The target is a predicted ester cyclase from Neisseriaceae, or possibly one domain of it: MTLTPNQQNVVDFYDMVFNQHKAAEAAEQYLADDYIQHNPTLADGKDGFVASVSPILAAVPTLRAEIKRVIAQDDLVVLHVHMKMHEADIGKAIVDIFRVNADGKLSEHWDVIQDIPEQAANGNGMF

The starting binder is a nanobody, numbered here sequentially along its chain: QVQLQESGGGLVQAGGSLRLSCAASGNTNIFNFTGWYRQAPGKEREFVAAIIGLGMRFYADSVKGRFTISRDNAKNTVYLQMNSLKPEDTAVYYCASEALEYWGQGTQVTVSS

Predicted structure:
């Protein structure tokens, strides 16, 4: 998969947080100082991201995220993600949207999150 | 500065239900993270459930489908509704907040067969 520099930065950030469980280090390396959070369940800013995410990563060391698709337009990068608490978990389907600034730092974030149901009206899966 | 107080524990028969509460006081905002943990005698404390912000919820496999975590911001309180209780759920249940910096004193849940 060939990624632009912006796409690579977002993918590397995401992997560092959700697969390596290094949220504080990832925030310091990849988030802009003026990072803006739009997920109403997370606190704003770089420190808010770390405070919201680090406890769950500590509590669930087997949590992993698989990036299914990476899409970009202008300064936005979109990740389509399957997040699981462990190997057998059916998990969550997530779309994350990041803005990347001129310095290559992630400066803004939106998402939508859907619990994956055990039963579905079609047989196609969510990915 | 911040205090978390659990309540709602007790003795219940297998198959029964209990609702635990975690009330926060002091200069605290529980919007970031609140989690429930439990510790049975002779075992390490284990994760049960967490709520992040206004509604992203996580559950341990052993309780998924039986336990529900929820939040009432007006009361600054997080709840753990425990249904279909099993003897294996017997433990002291603790709530924790703010990067696991703040913990309650715990509430005993005992499930008899």
């Amino acid at each position: 998969m060939t990624l632009t520099p912006n796409q690579q930065n977002v993918v590397d950030f995401y992997d560092m947080v959700f697969n390596q469980h290094k949220a504080a280090e990832a925030a310091e390396q990849y988030l802009a100082d003026d990072y803006i959070q739009h997920n109403p369940t997370l606190a704003d800013g770089k420190d808010g991201f770390v405070a919201s995410v680090s406890p769950i990563l500590a509590a669930v060391p087997t949590l992993r995220a698989e990036i299914k698709r990476v899409i970009a337009q202008d300064d936005l990068v979109v990740l389509h993600v399957h997040m699981k608490m462990h190997e057998a978990d059916i998990g969550k389907a997530i779309v994350d949207i990041f803005r990347v600034n001129a310095d290559g730092k992630l400066s803004e974030h939106w998402d939508v999150i859907q619990d994956i149901p055990e039963q579905a009206a079609n047989g196609n899966g969510m990915f | 500065q911040v205090q978390l107080q659990e309540s709602g524990g007790g003795l219940v028969q297998a198959g029964g239900s209990l609702r635990l509460s975690c009330a926060a006081s002091g200069n605290t905002n529980i919007f970031n993270f609140t989690g429930w943990y439990r510790q049975a005698p002779g075992k390490e404390r284990e994760f049960v459930a967490a709520i992040i912000g206004l509604g992203m919820r996580f559950y341990a496999d052993s309780v998924k489908g039986r336990f529900t975590i929820s939040r009432d911001n007006a009361k600054n309180t997080v709840y753990l509704q425990m249904n279909s209780l099993k003897p294996e759920d017997t433990a002291v249940y603790y709530c924790a907040s703010e990067a696991l910096e703040y913990w309650g004193q715990g509430t005993q849940v005992t499930v008899s067969s």

The site combines a helical stretch of the target, including P55, I56 and A59, with nearby loops and strands. The binder lays F33, Y37, F47, I52, F58 and L100 against this largely nonpolar patch. Its CDR2 backbone hydrogen-bonds to target T41 and K92, while its framework residues D61 and K64 pair with target H86 and D89. All structures and binding effects here are computed, and none has been tested by experiment. Each variant is compared with the reference, the best design so far.

The first variant is N32Q+F33L+I52A+R57S. Binder N32 grazes the target around T41 and S52, F33 rests on target P55 and I56, I52 meets target I56, and R57 bonds through its backbone to target K92. The predicted grip loosens, and no reliable pose emerges. Shrinking two hydrophobic residues may leave target I56 poorly covered, though any of the mutations could be responsible.

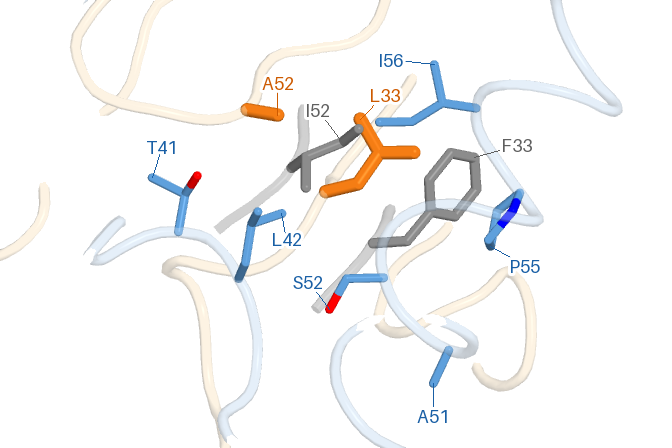
F33L and I52A near target P55 and I56, with old side chains in gray, new ones in orange and target residues in blue. Only one of the repeated predictions is pictured each time, with dashes for its possible hydrogen bonds; the description keeps to bonds found in a majority of the models.

F31Y+I52L+G55R+Y59K changes the binder's I52 along with F31 and G55, which brush target T41, and Y59, which brushes target M85. With these mutations, the binder is expected to bind worse. Its placement is uncertain, so contacts cannot show whether the added charges or another change is the cause.

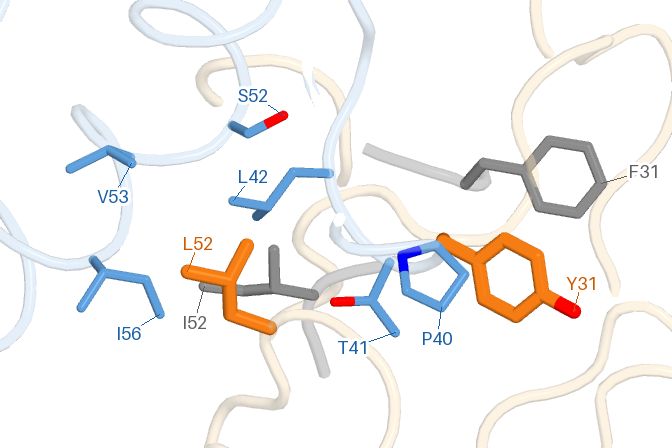
I52L and F31Y near target T41, L42, S52 and I56.

F33W+Y59L enlarges the ring over target P55 and I56 and replaces the tyrosine at the edge of target M85. This variant may well bind about as tightly as the reference, which stays. Tryptophan might preserve an aromatic contact, but there is no dependable pose to confirm it.

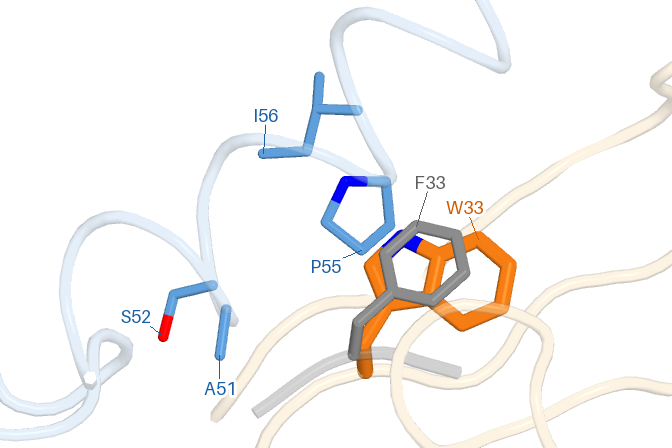
F33W beside target A51, S52, P55 and I56.

E98G removes a CDR3 glutamate that has no stable contact with the target. Predicted affinity rises, and this becomes the reference. The glycine makes no stable contact either, but binder N32 gains a hydrogen bond to target S52 while binder F47 loses target I56. Removing the charge or freeing the backbone may let the loops settle differently.

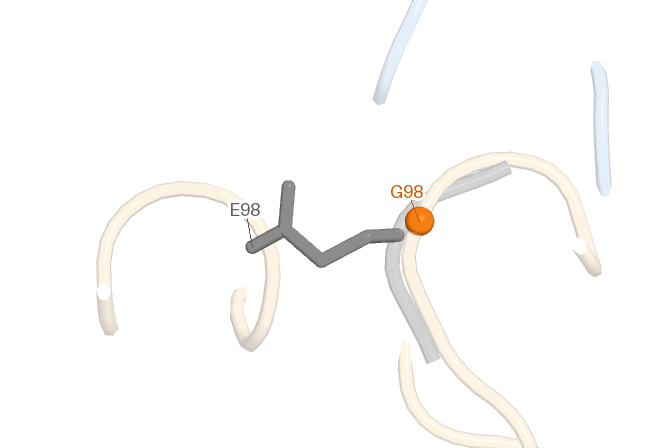
E98G, with no target residue close enough to be drawn.

Next the binder is altered by L100H, at a leucine lying against target P55. Its modeled grip stays about the same, and the mutation is not kept. Histidine retains that contact and adds target A58, suggesting that this spot tolerates a more polar ring.

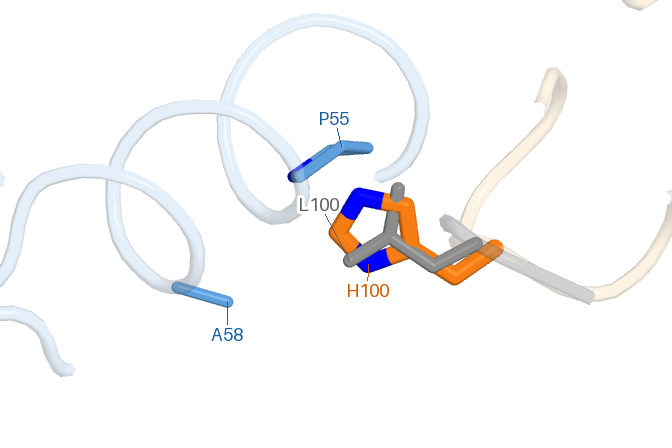
L100H beside target P55 and A58.

I52L changes a side chain that now touches both target T41 and I56. Taken alone, it is predicted to bind less tightly than the reference. The pose is unresolved. Leucine has the same volume as isoleucine but branches farther out, a shape that may fit poorly with the present neighbors.

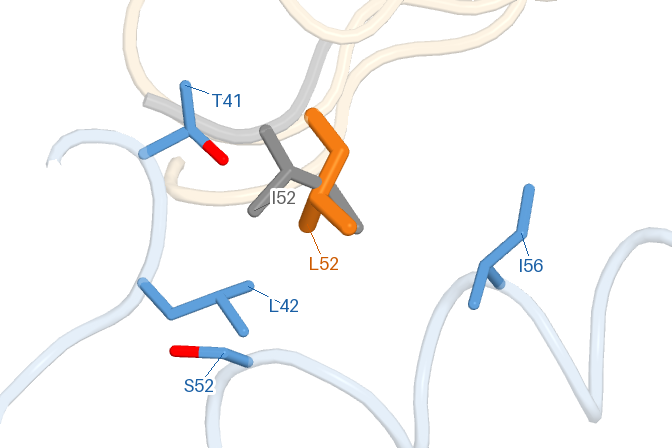
I52L among target T41, L42, S52 and I56.

I52L+R57T+A99N+L100H combines the last two mutations with changes at binder R57, backbone-bonded to target K92, and A99, which skims target P55. Computed affinity rises, and all four carry forward. Binder L52 contacts target I56, T57 keeps the backbone bond, and N99 and H100 both lean on target P55. Fuller coverage of the proline may help, as may removing a positive charge near the target lysine, but this variant cannot apportion credit. It does show that a mutation disfavored alone can belong to a favored combination.

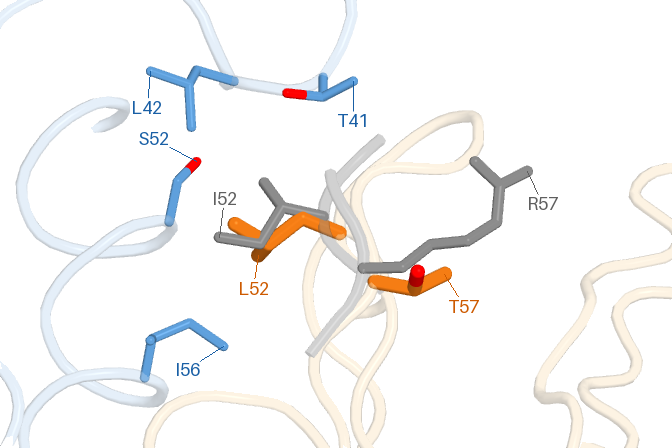
I52L and R57T, shown with target T41, L42, S52 and I56.

F33L, now on its own, replaces the ring covering target P55 and I56. The predicted grip loosens sharply, and the binder cannot be placed with confidence. Leucine is still hydrophobic, so the patch probably needs the breadth of an aromatic face.

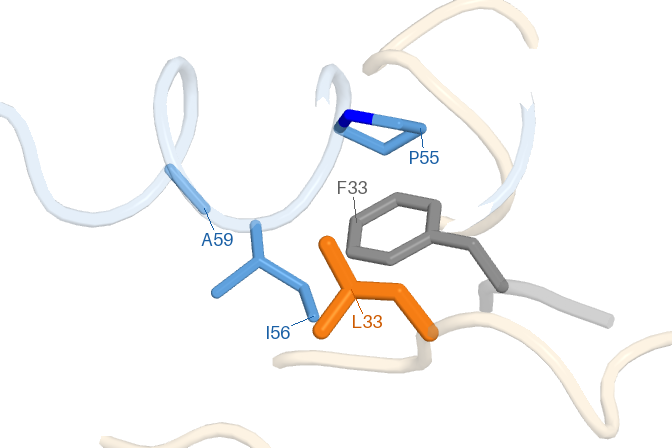
F33L beside target P55, I56 and A59.

G53Y+G98P replaces two binder glycines, lightly touching target T41 and P55 respectively. If both are made, the binder is expected to bind far worse. No clear pose results. Tyrosine adds bulk and proline restricts the backbone, and either could disturb a loop.

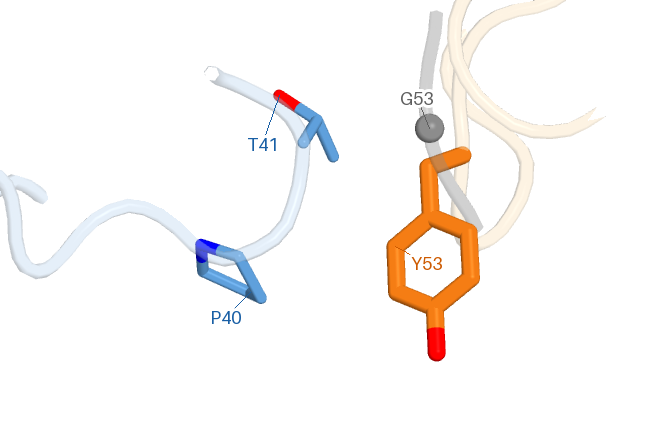
G53Y beside target P40 and T41.

N99A restores the original alanine where asparagine sits against target P55. This variant is predicted to bind much less tightly than the reference. Alanine only just reaches the proline, which suggests that the longer side chain supplies useful contact and contributed to the earlier combined gain.

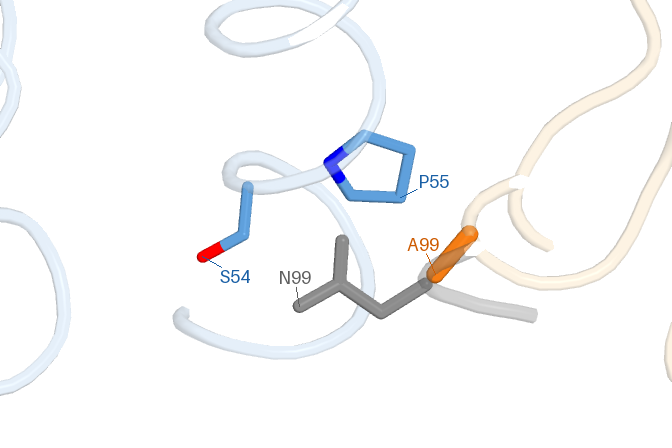
N99A beside target S54 and P55.

I30N makes a CDR1 residue polar at a position with no lasting target contact. Modeled affinity rises, giving a new reference. Asparagine also stays off the target, while binder N99 gains contact with target S54 and binder N32 loses its bond to target S52. The effect is probably indirect, and the contacts do not clearly explain it.

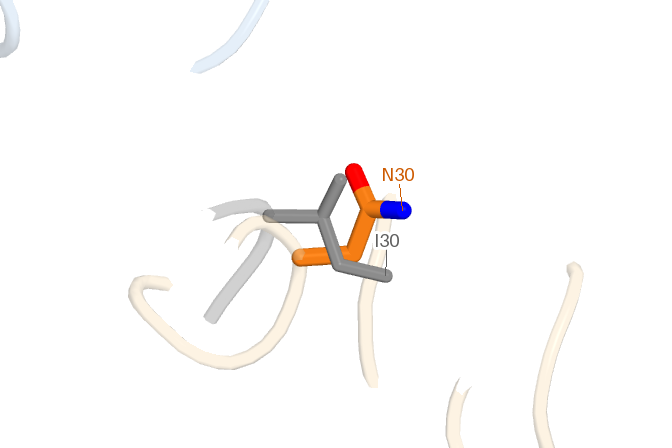
I30N, with no target residue near enough to be shown.

F33M+L54Q+G55T+G98I alters the binder's ring over target P55 and I56, two residues at the fringe of target T41, and the glycine just reaching target P55. The predicted grip is greatly weakened, with no trustworthy pose. Losing the ring is a plausible cause given F33L, but replacing the glycines could also matter.

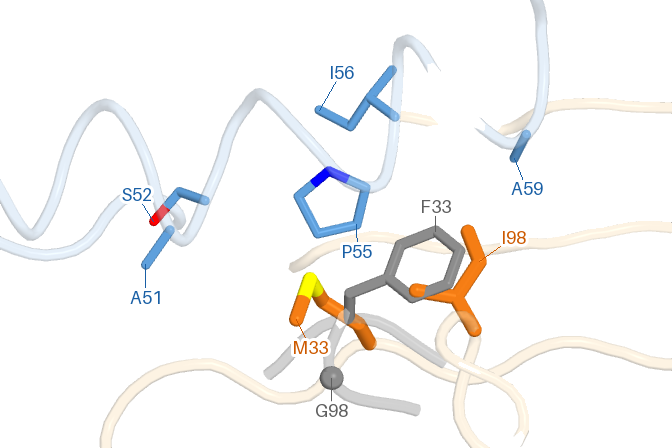
F33M and G98I near target S52, P55, I56 and A59.

N99A+H100L reverts two CDR3 residues, the asparagine touching target S54 and P55 and the histidine touching target P55 and A59. The binder is then expected to bind far worse. Alanine merely grazes target P55 and A58, and leucine contacts target A58, so neither holds the proline closely. Since N99A was already costly alone, the histidine's own value remains unclear.

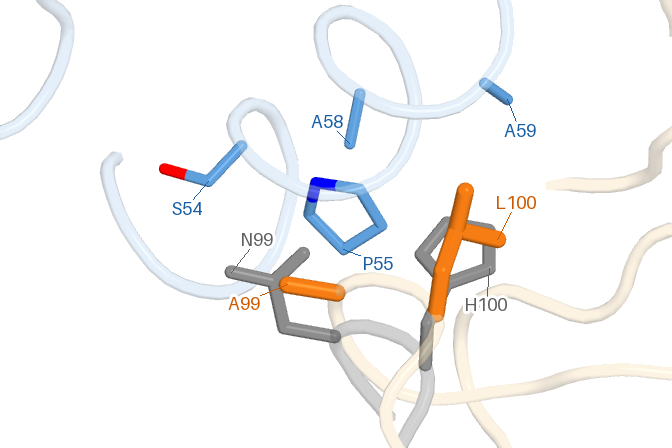
H100L and N99A beside target S54, P55, A58 and A59.

F58Y adds a hydroxyl to the binder ring nestled among target I56, M85 and K92. This variant is computed to bind much less tightly than the reference. Tyrosine keeps those neighbors, though binder N99 loses target S54. The hydroxyl may be hard to accommodate in such nonpolar surroundings, a cost that the contacts alone would not reveal.

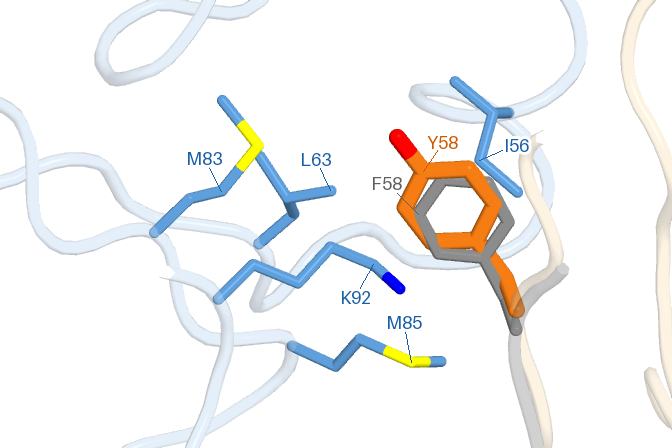
F58Y among target I56, L63, M83, M85 and K92.

F58M puts a flexible chain in place of that same ring. Predicted affinity falls steeply. The binder adopts a different pose, in which methionine retains only target M85. Together with F58Y, this suggests that the position needs both a ring's shape and a wholly nonpolar side chain.

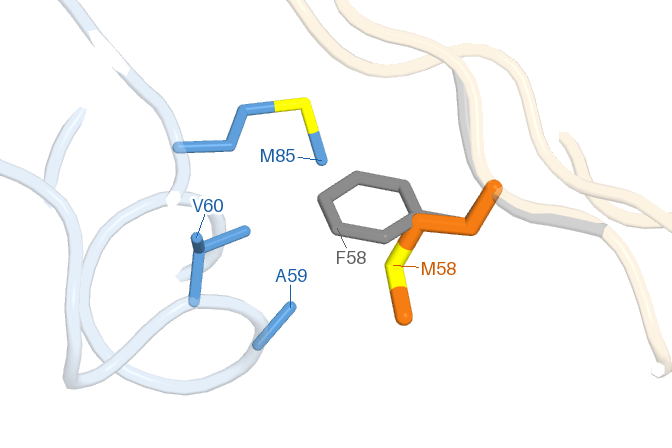
F58M near target A59, V60 and M85, with the old binder laid onto the new pose.

L54V+Y59I changes two binder residues in glancing contact with target T41 and M85 respectively. The modeled grip tightens, and both are kept. Their contacts remain just as faint and do not account for the gain. Both new residues are β-branched and might steady CDR2, but neither is tested alone.

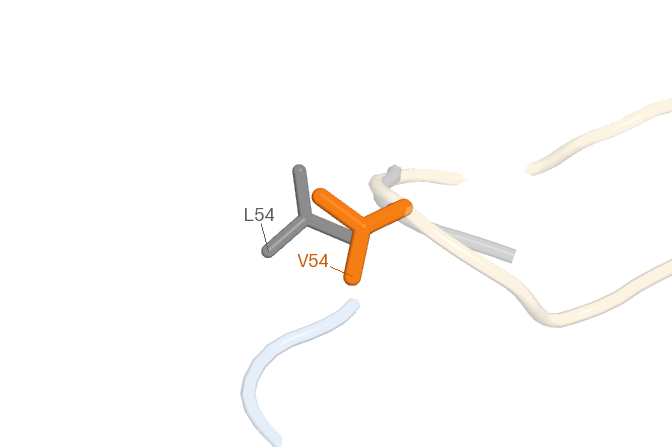
L54V, with no target residue within drawing range.

This last variant is the best overall. It carries I30N+I52L+L54V+R57T+Y59I+E98G+A99N+L100H, has a confidently modeled interface, and is predicted to bind far better than the starting nanobody: QVQLQESGGGLVQAGGSLRLSCAASGNTNNFNFTGWYRQAPGKEREFVAAILGVGMTFIADSVKGRFTISRDNAKNTVYLQMNSLKPEDTAVYYCASGNHEYWGQGTQVTVSS

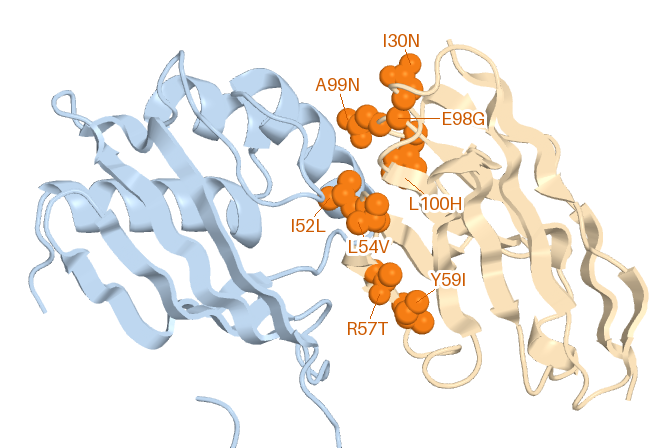
The final complex, with the target in pale blue, the binder in pale orange and side chains that differ from the start as orange spheres.

For this target, the predictions favor close coverage of the helix around P55 and I56. On the binder, that means an aromatic residue at 33, phenylalanine at 58 against target I56, M85 and K92, and asparagine rather than alanine at 99 against target S54 and P55. Binder H100 also covers the proline, although leucine did about as well in the one direct comparison. Binder F47, L52 and M56 extend the hydrophobic contact, with leucine at 52 favored only in combination.

The preferred model also has hydrogen bonds from binder N32 to the backbone of target T41 and from the backbone of binder T57 to target K92. Binder D61 and K64 still pair with target H86 and D89, though neither was varied and D61 lies close to the like charge of target D89. Away from close contact, the predictions favor the binder's G98, N30 and the V54 and I59 pair. They argue against leucine at 33, against tyrosine or methionine at 58, and, less specifically, against combinations that replace the loop glycines at 53, 55 or 98.